Side-chain edits to a minibinder for a Pseudonocardia response regulator

The target is a response regulator transcription factor from Pseudonocardia.

Target sequence: MSGAHPEILVVDDHVLVSSAIAMALGARGLTAHAISPDELAGRMDTPAPPGGLVLLDLDLGGGLDGVGLVPRLRRVGWRLLVVTGSTDEVRIASAVAAGALGWIPKTAPFDELVDTAVRAAEGRSLMGGPERERLARLAEEAARESEARRERWRRLTPREQEIVGHIAAGRRPAAIAAECVVSVATVRTQVRSILAKLEVGSQLEIAALARDLQR

Starting binder sequence: PSPEERKQARHAEIMRGAERAYFAELEFFDEFSKLHDGDPGVDAQYASIPDQRRALFRELIALQAAYARLMA

Co-folded model of the target and the binder:
Amino acid sequence: MSGAHPEILVVDDHVLVSSAIAMALGARGLTAHAISPDELAGRMDTPAPPGGLVLLDLDLGGGLDGVGLVPRLRRVGWRLLVVTGSTDEVRIASAVAAGALGWIPKTAPFDELVDTAVRAAEGRSLMGGPERERLARLAEEAARESEARRERWRRLTPREQEIVGHIAAGRRPAAIAAECVVSVATVRTQVRSILAKLEVGSQLEIAALARDLQR
Amino acid sequence: PSPEERKQARHAEIMRGAERAYFAELEFFDEFSKLHDGDPGVDAQYASIPDQRRALFRELIALQAAYARLMA
Repeated sequence: MSGAHPEILVVDDHVLVSSAIAMALGARGLTAHAISPDELAGRMDTPAPPGGLVLLDLDLGGGLDGVGLVPRLRRVGWRLLVVTGSTDEVRIASAVAAGALGWIPKTAPFDELVDTAVRAAEGRSLMGGPERERLARLAEEAARESEARRERWRRLTPREQEIVGHIAAGRRPAAIAAECVVSVATVRTQVRSILAKLEVGSQLEIAALARDLQR
Repeated sequence: PSPEERKQARHAEIMRGAERAYFAELEFFDEFSKLHDGDPGVDAQYASIPDQRRALFRELIALQAAYARLMA
């Protein structure tokens, strides 16, 4: 094996996971490094090396969203293989739609994971057209649903949005009324308007939707 | 044993060690997440996990260093 291999970065918040993968790839003759999510951030400021590949976990700890990193890494030229324990097929589909070459579960046989990474590094196909199309449709449907929820959110007045924030924080109507300097009756009227505009049936649903829309 | 046979044996050892460390870490965090969801008393049952992880790290580092010396 020559030293002319593409650079491979293995990114996981569990350092033993990324180190084990990197060592296995090194034993296959590839140049692979286990790096932290913080170190990955430094690589987004410069172009990727030719043929560079990132093995990316979607769950990186500390609130860092692996799916959101996909388009950022793609913009600077990294190819991506998703290696994840996530069971959220929408997140997997979103990463593939954003340009990941493919994905493999962390629970796959270890030799299969390493072989898939080698195929990715060699530029080989990881995913057939039907599966790629299925994931694309799933990502598109999820994006449409998310945009519809955001549009309903935008129909709220600034006061209504403020009240939703208090509801998401768990405040009761009397505390909301005190904070907003209005009567409890006014708060209840605003909550009814919010329920109608968001097309949900309860304050619990309002709180859940607000948490889903959090940045 | 020939130099080539030593390299092949070391390669196989590294692959087995990497596989062991990989799945141990996955199992540790899978079980740890499930058991932490509301039962802090179970944490004491797993008190040896940090030592196990450190031992796996030392093993992998030692194997990598030995492989690098052989391939140099």

All structures and binding outcomes here are computer predictions rather than measurements.

The first candidate makes two edits, Y22M and F57L, to the starting design, which is the reference until something outranks it. The binder's Tyr22 lies against the target's Val17, Ile21, Lys106, Phe110 and Leu113 and hydrogen-bonds to the Lys106 backbone, while binder Phe57 rests on target Val15 and Leu16. When both edits are introduced, the predicted complex is far weaker, and they are dropped. No reliable bound structure emerges. Methionine cannot make tyrosine's hydrogen bond, a plausible cost, but the smaller side chain at position 57 may share the blame.

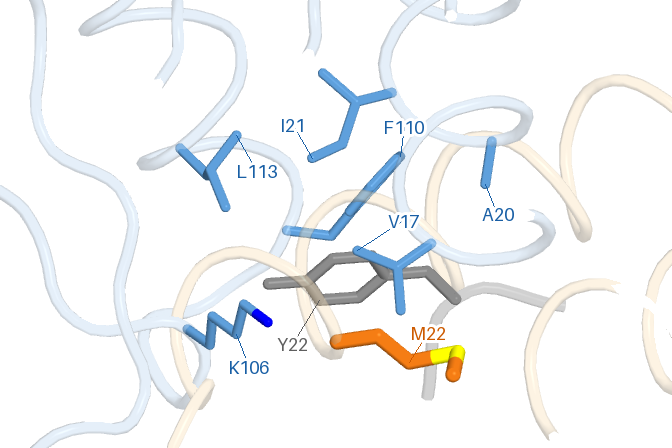
Y22M laid onto the reference pose, with the old side chain gray, the new one orange, and target residues including Val17, Ile21, Lys106 and Phe110 blue. Each close-up shows one of several predicted models, with close polar atoms joined by dashes; some don't hold up in repeat predictions, and the text doesn't count them.

The next candidate pairs I14M with Q64S. Binder Ile14 grazes the target's Met23 and Ala27, and binder Gln64 leans on that same methionine. Predicted binding drops sharply, so the reference stays. The binder can no longer be placed with confidence. Serine may be too short to cover target Met23, though the two edits cannot be judged separately.

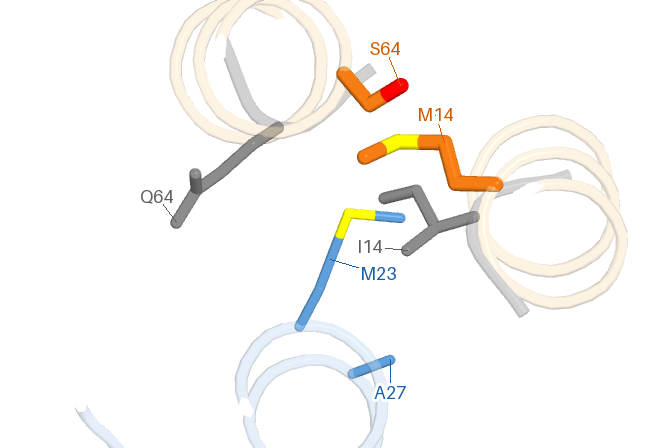
Q64S and I14M beside target Met23 and Ala27.

F32E replaces a phenylalanine on the binder's first helix that has no steady contact with the target. For modelled binding, the edit is highly beneficial, and this candidate becomes the reference. Glu32 has no steady partner on the target either, so the contacts do not explain the gain. One possibility is that a charged side chain suits this spot better than a greasy ring.

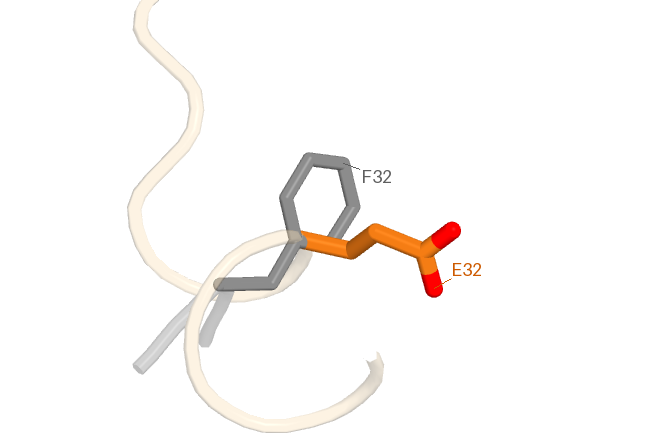
F32E, with no target residue near enough to draw.

L26A and R53K come together. Binder Leu26 sits against target Lys106, and Arg53, on the binder's second helix, just brushes target Leu16. The pair is predicted to make the design bind far worse and is not kept. There is no dependable pose to inspect. Alanine probably cannot reach the lysine as leucine does, but a cost from R53K cannot be excluded.

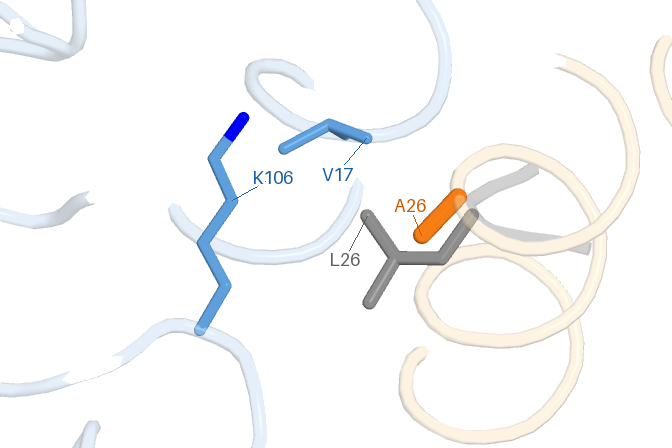
L26A near target Val17 and Lys106.

F57T and I61Y both alter the second helix, where Phe57 now contacts the target's Leu16 and Ser19, and Ile61 lightly touches target Met23. With these edits, the binder is expected to bind less tightly, and the reference holds. Thr57 only skims target Leu16, and Tyr61 only skims target Val15 and Ser19. A short, polar threonine likely covers the leucine poorly, with little compensation from the tyrosine.

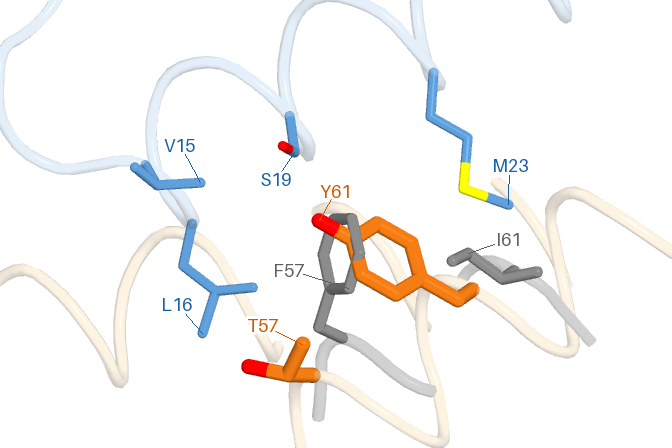
F57T and I61Y with target Val15, Leu16, Ser19 and Met23.

E25Q removes the charge from binder Glu25, which lies against the target's His14, Leu16 and Val17. With this single edit, the modelled complex is much weaker, and glutamate stays. Gln25 keeps the leucine and valine contacts but loses the histidine. Elsewhere, binder Leu63 meets target Met23 and binder Tyr67 hydrogen-bonds to the backbone of target Gly26, while binder Met15 and Leu56 let go of target Val114 and Leu16, respectively. Glutamine is nearly the size of glutamate, so the loss probably reflects chemistry, perhaps a favorable pairing of the carboxylate with His14.

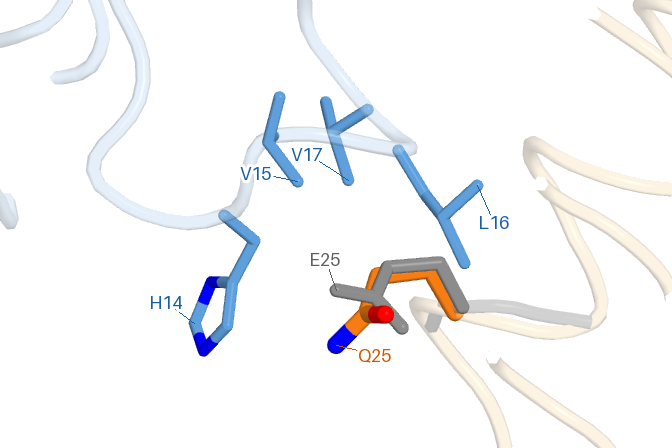
E25Q beside target His14, Val15, Leu16 and Val17.

Another candidate combines M15F with E25D. Binder Met15 touches target Ala24 and Val114, and Glu25 has the contacts just described. Computed binding falls steeply, and neither edit is carried forward. No trustworthy pose results. A rigid ring may fit poorly where methionine can bend, or aspartate may hold its charge too close to the binder's backbone.

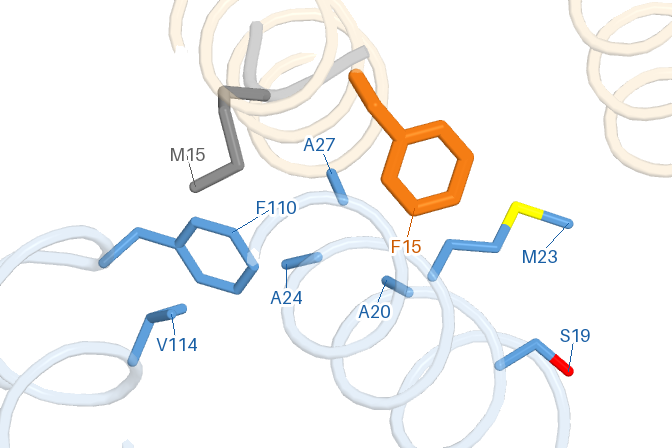
M15F laid onto the reference pose, among target residues including Met23, Ala24, Ala27 and Val114.

A18V and F57M change one residue on each helix. Binder Ala18 faces target Ala20 and Phe110, while Phe57 lies on target Leu16 and Ser19. The pair is beneficial for predicted binding and joins F32E in the reference. Val18 keeps alanine's partners and adds target Met23, and Met57 still covers Leu16. Nearby contacts shuffle: binder Met15 takes over target Ala27 from binder His11, Tyr22 trades packing on target Lys106 for Ala20, and binder Glu19 comes close to the like-charged target Asp111. Valine may fill spare hydrophobic space, though either edit could be responsible.

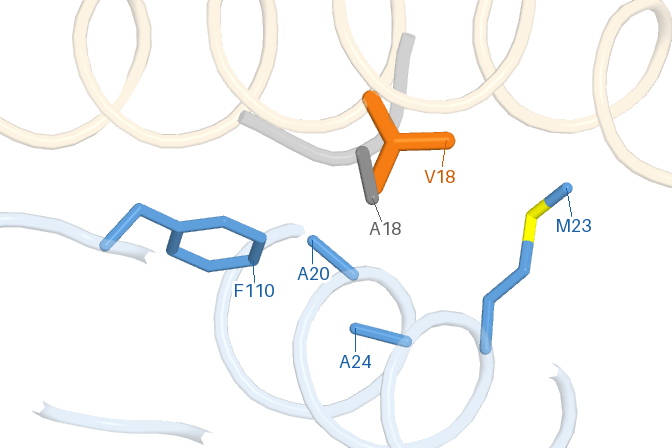
A18V with target Ala20, Met23, Ala24 and Phe110.

Next come E19I and L63K. Binder Glu19 rests on target Phe110, near Asp111, and binder Leu63 makes glancing contact with target Met23. In the prediction, these edits make the design bind far worse, so the reference is unchanged. Removing a like-charge pairing might be expected to help, but without a credible bound structure the loss cannot be traced to either edit.

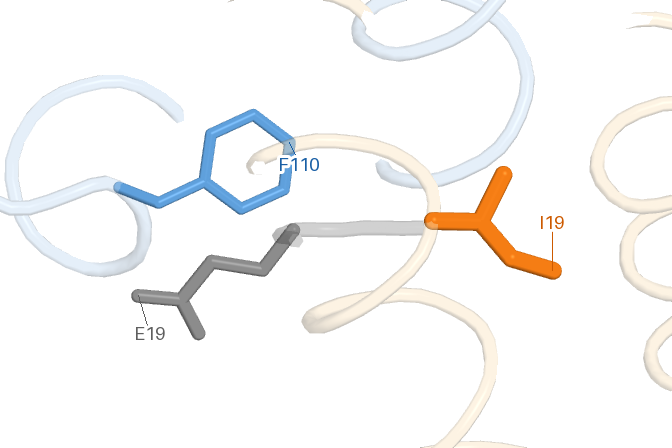
E19I laid onto the reference pose beside target Phe110.

R53H alters a binder arginine that, in the current reference, only grazes target His14. With this edit, the binder is expected to bind about as tightly, and arginine is retained. His53 makes no steady contact with the target, which suggests that the arginine's light touch contributes little here.

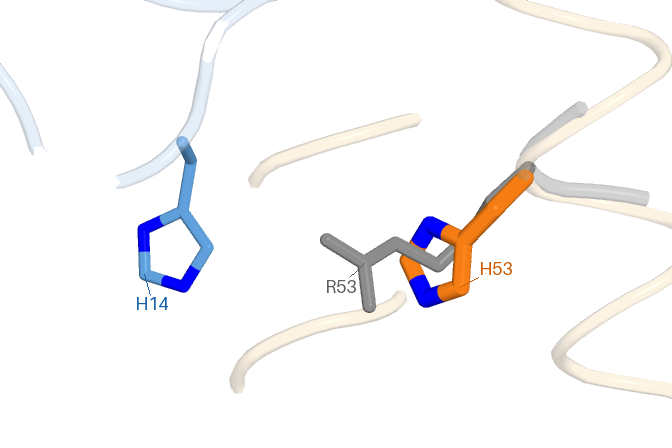
R53H near target His14.

A21I and F29A both sit on the first helix, where Ala21 brushes target Leu16 and Phe29 lies against target His14. When they are introduced, the predicted complex is tighter, and this candidate becomes the reference. The binder's new Ile21 still only brushes Leu16, and Ala29 still meets His14. Around them, binder Glu25 settles against His14 and Arg53 against Leu16, while Glu19 is no longer close to target Asp111. Binder Phe23 and Leu60 lose contact with target Thr107 and Leu16, respectively. Removing the ring may give Glu25 better access to the histidine, but neither edit is tested alone.

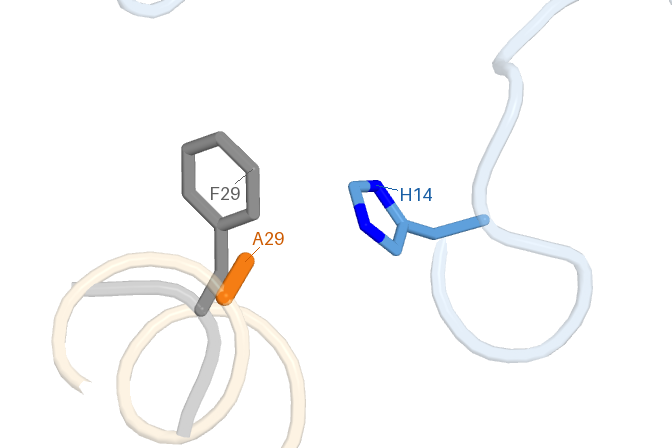
F29A beside target His14.

F23S and Y67F change two aromatic residues of the binder: Phe23 touches target Phe110, and Tyr67 touches target Ala27. Modelled binding stays about level, and the reference stands. Ser23 has no steady target contact, while Phe67 remains on Ala27. Neither the ring at position 23 nor the hydroxyl at 67 appears essential.

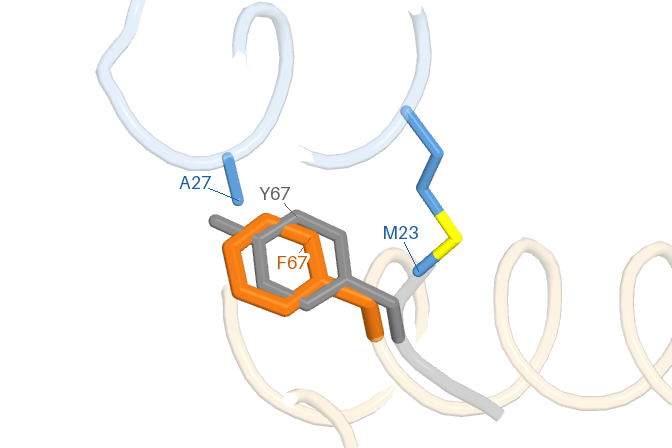
Y67F with target Met23 and Ala27.

E19V replaces the binder glutamate that rests on target Phe110. For predicted binding, the edit is of little consequence, and it is not adopted. Val19 also touches Phe110, although neighboring Val18 loses its contact with that ring. The charge seems dispensable, and a branched hydrophobic residue is tolerated. That casts some suspicion on L63K in the earlier pairing with E19I, without settling the matter.

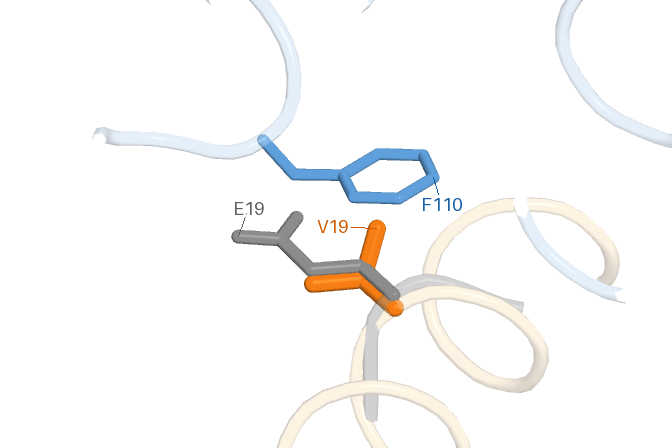
E19V beside target Phe110.

Y67I puts an aliphatic side chain near the end of the second helix, where tyrosine contacts target Ala27. The design is predicted to bind much the same, so Tyr67 stays. Ile67 contacts target Met23 instead, and binder Leu60 also reaches that methionine. One hydrophobic contact may simply be standing in for another.

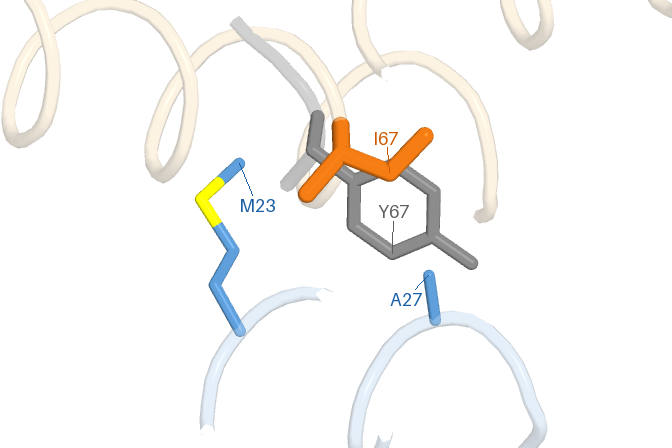
Y67I near target Met23 and Ala27.

E25D and L26F edit adjacent binder residues. Glu25 lies against target His14, Leu16 and Val17, and Leu26 against target Lys106. With this pair, the binder is expected to bind less tightly, and both edits are set aside. Phe26 keeps Lys106 and adds Val17, but Asp25 touches only Leu16 and Val17, and binder Ala29 also loses His14. As with E25Q, a poorer prediction accompanies separation from the histidine. Glutamate's length may therefore matter along with its charge, although Phe26 could contribute to the loss.

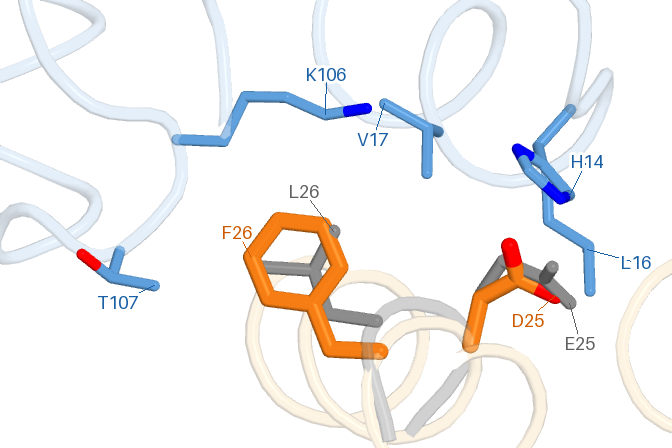
E25D and L26F with target His14, Leu16, Val17, Lys106 and Thr107.

Y22H changes the binder tyrosine that now sits among target Val17, Ala20, Ile21 and Phe110 and hydrogen-bonds to the backbone of target Lys106. When it is introduced, the computed complex is about as tight, and the reference keeps tyrosine. His22 preserves the hydrogen bond and the contacts with Ile21 and Phe110, while binder Phe23 and Leu26 pick up target Thr107. A smaller ring that can still donate a hydrogen bond seems sufficient, and the methionine tried earlier offers neither feature.

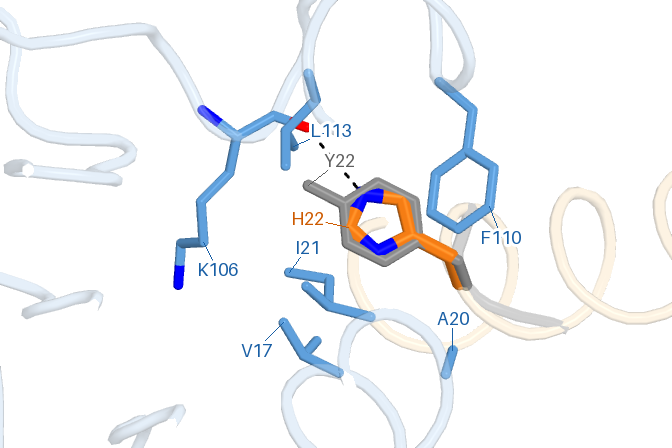
Y22H among target Val17, Ala20, Ile21, Lys106, Phe110 and Leu113.

Y67L swaps the binder tyrosine on target Ala27 for leucine. Predicted binding holds roughly steady, and the edit is not kept. Leu67 touches both Met23 and Ala27 on the target, while binder Met15 gains target Ala24 and Leu60 gains Met23. Extra contacts at this end of the site apparently do not guarantee a better design.

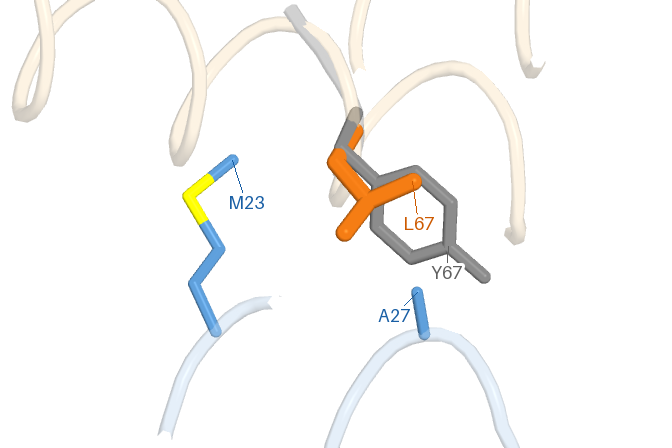
Y67L beside target Met23 and Ala27.

L63E is paired with Y67F. Binder Leu63 skims target Met23, and Tyr67 rests on target Ala27. For modelled binding, the pair makes little difference, and the reference remains. Glu63 skims Met23 as leucine does, and Phe67 touches both Met23 and Ala27. Position 63 is probably peripheral enough to accept a negative charge.

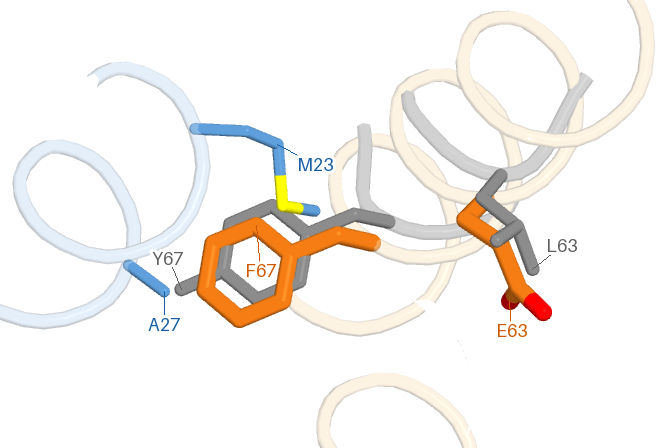
Y67F and L63E with target Met23 and Ala27.

The best design overall carries A18V, A21I, F29A, F32E and F57M. It is predicted to bind far better than the starting design, and its interface is modelled with confidence.

Final binder sequence: PSPEERKQARHAEIMRGVERIYFAELEFADEESKLHDGDPGVDAQYASIPDQRRALMRELIALQAAYARLMA

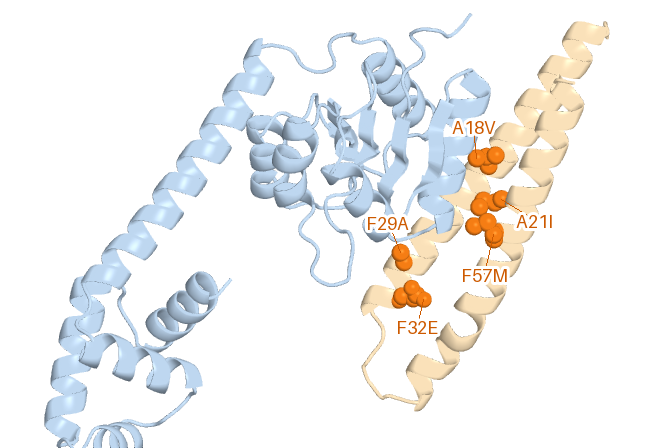
The final complex, with the target pale blue, the binder pale orange, and side chains that differ from the start as orange spheres.

Against this target, the predictions favor a mostly hydrophobic binding face with well-placed polar groups on the first helix. Binder position 25 does best with glutamate beside target His14, Leu16 and Val17. Position 22 suits a ring that can hydrogen-bond to the backbone of target Lys106 while lying against Ile21 and Phe110, and either tyrosine or histidine serves. Around these, the favored design sets Val18 against target Ala20, Met23 and Phe110, Leu26 against target Lys106, Leu56 and Met57 against target Leu16, and Gln64 against target Met23. The binder's Val18 and Met57 are supported only as a pair, as are its Ile21 and Ala29. Glutamate at 32 is strongly favored over phenylalanine despite having no steady target contact.

The predictions leave some freedom at binder positions 19, 23, 53 and 63, and position 67 accepts several large hydrophobic side chains. The clearest thing to avoid is replacing Glu25 with neutral glutamine. Aspartate at 25, methionine at 22, short side chains at 26, 57 or 64, phenylalanine at 15 and lysine at 63 also deserve caution, though each appears only alongside another edit in a candidate predicted to bind worse.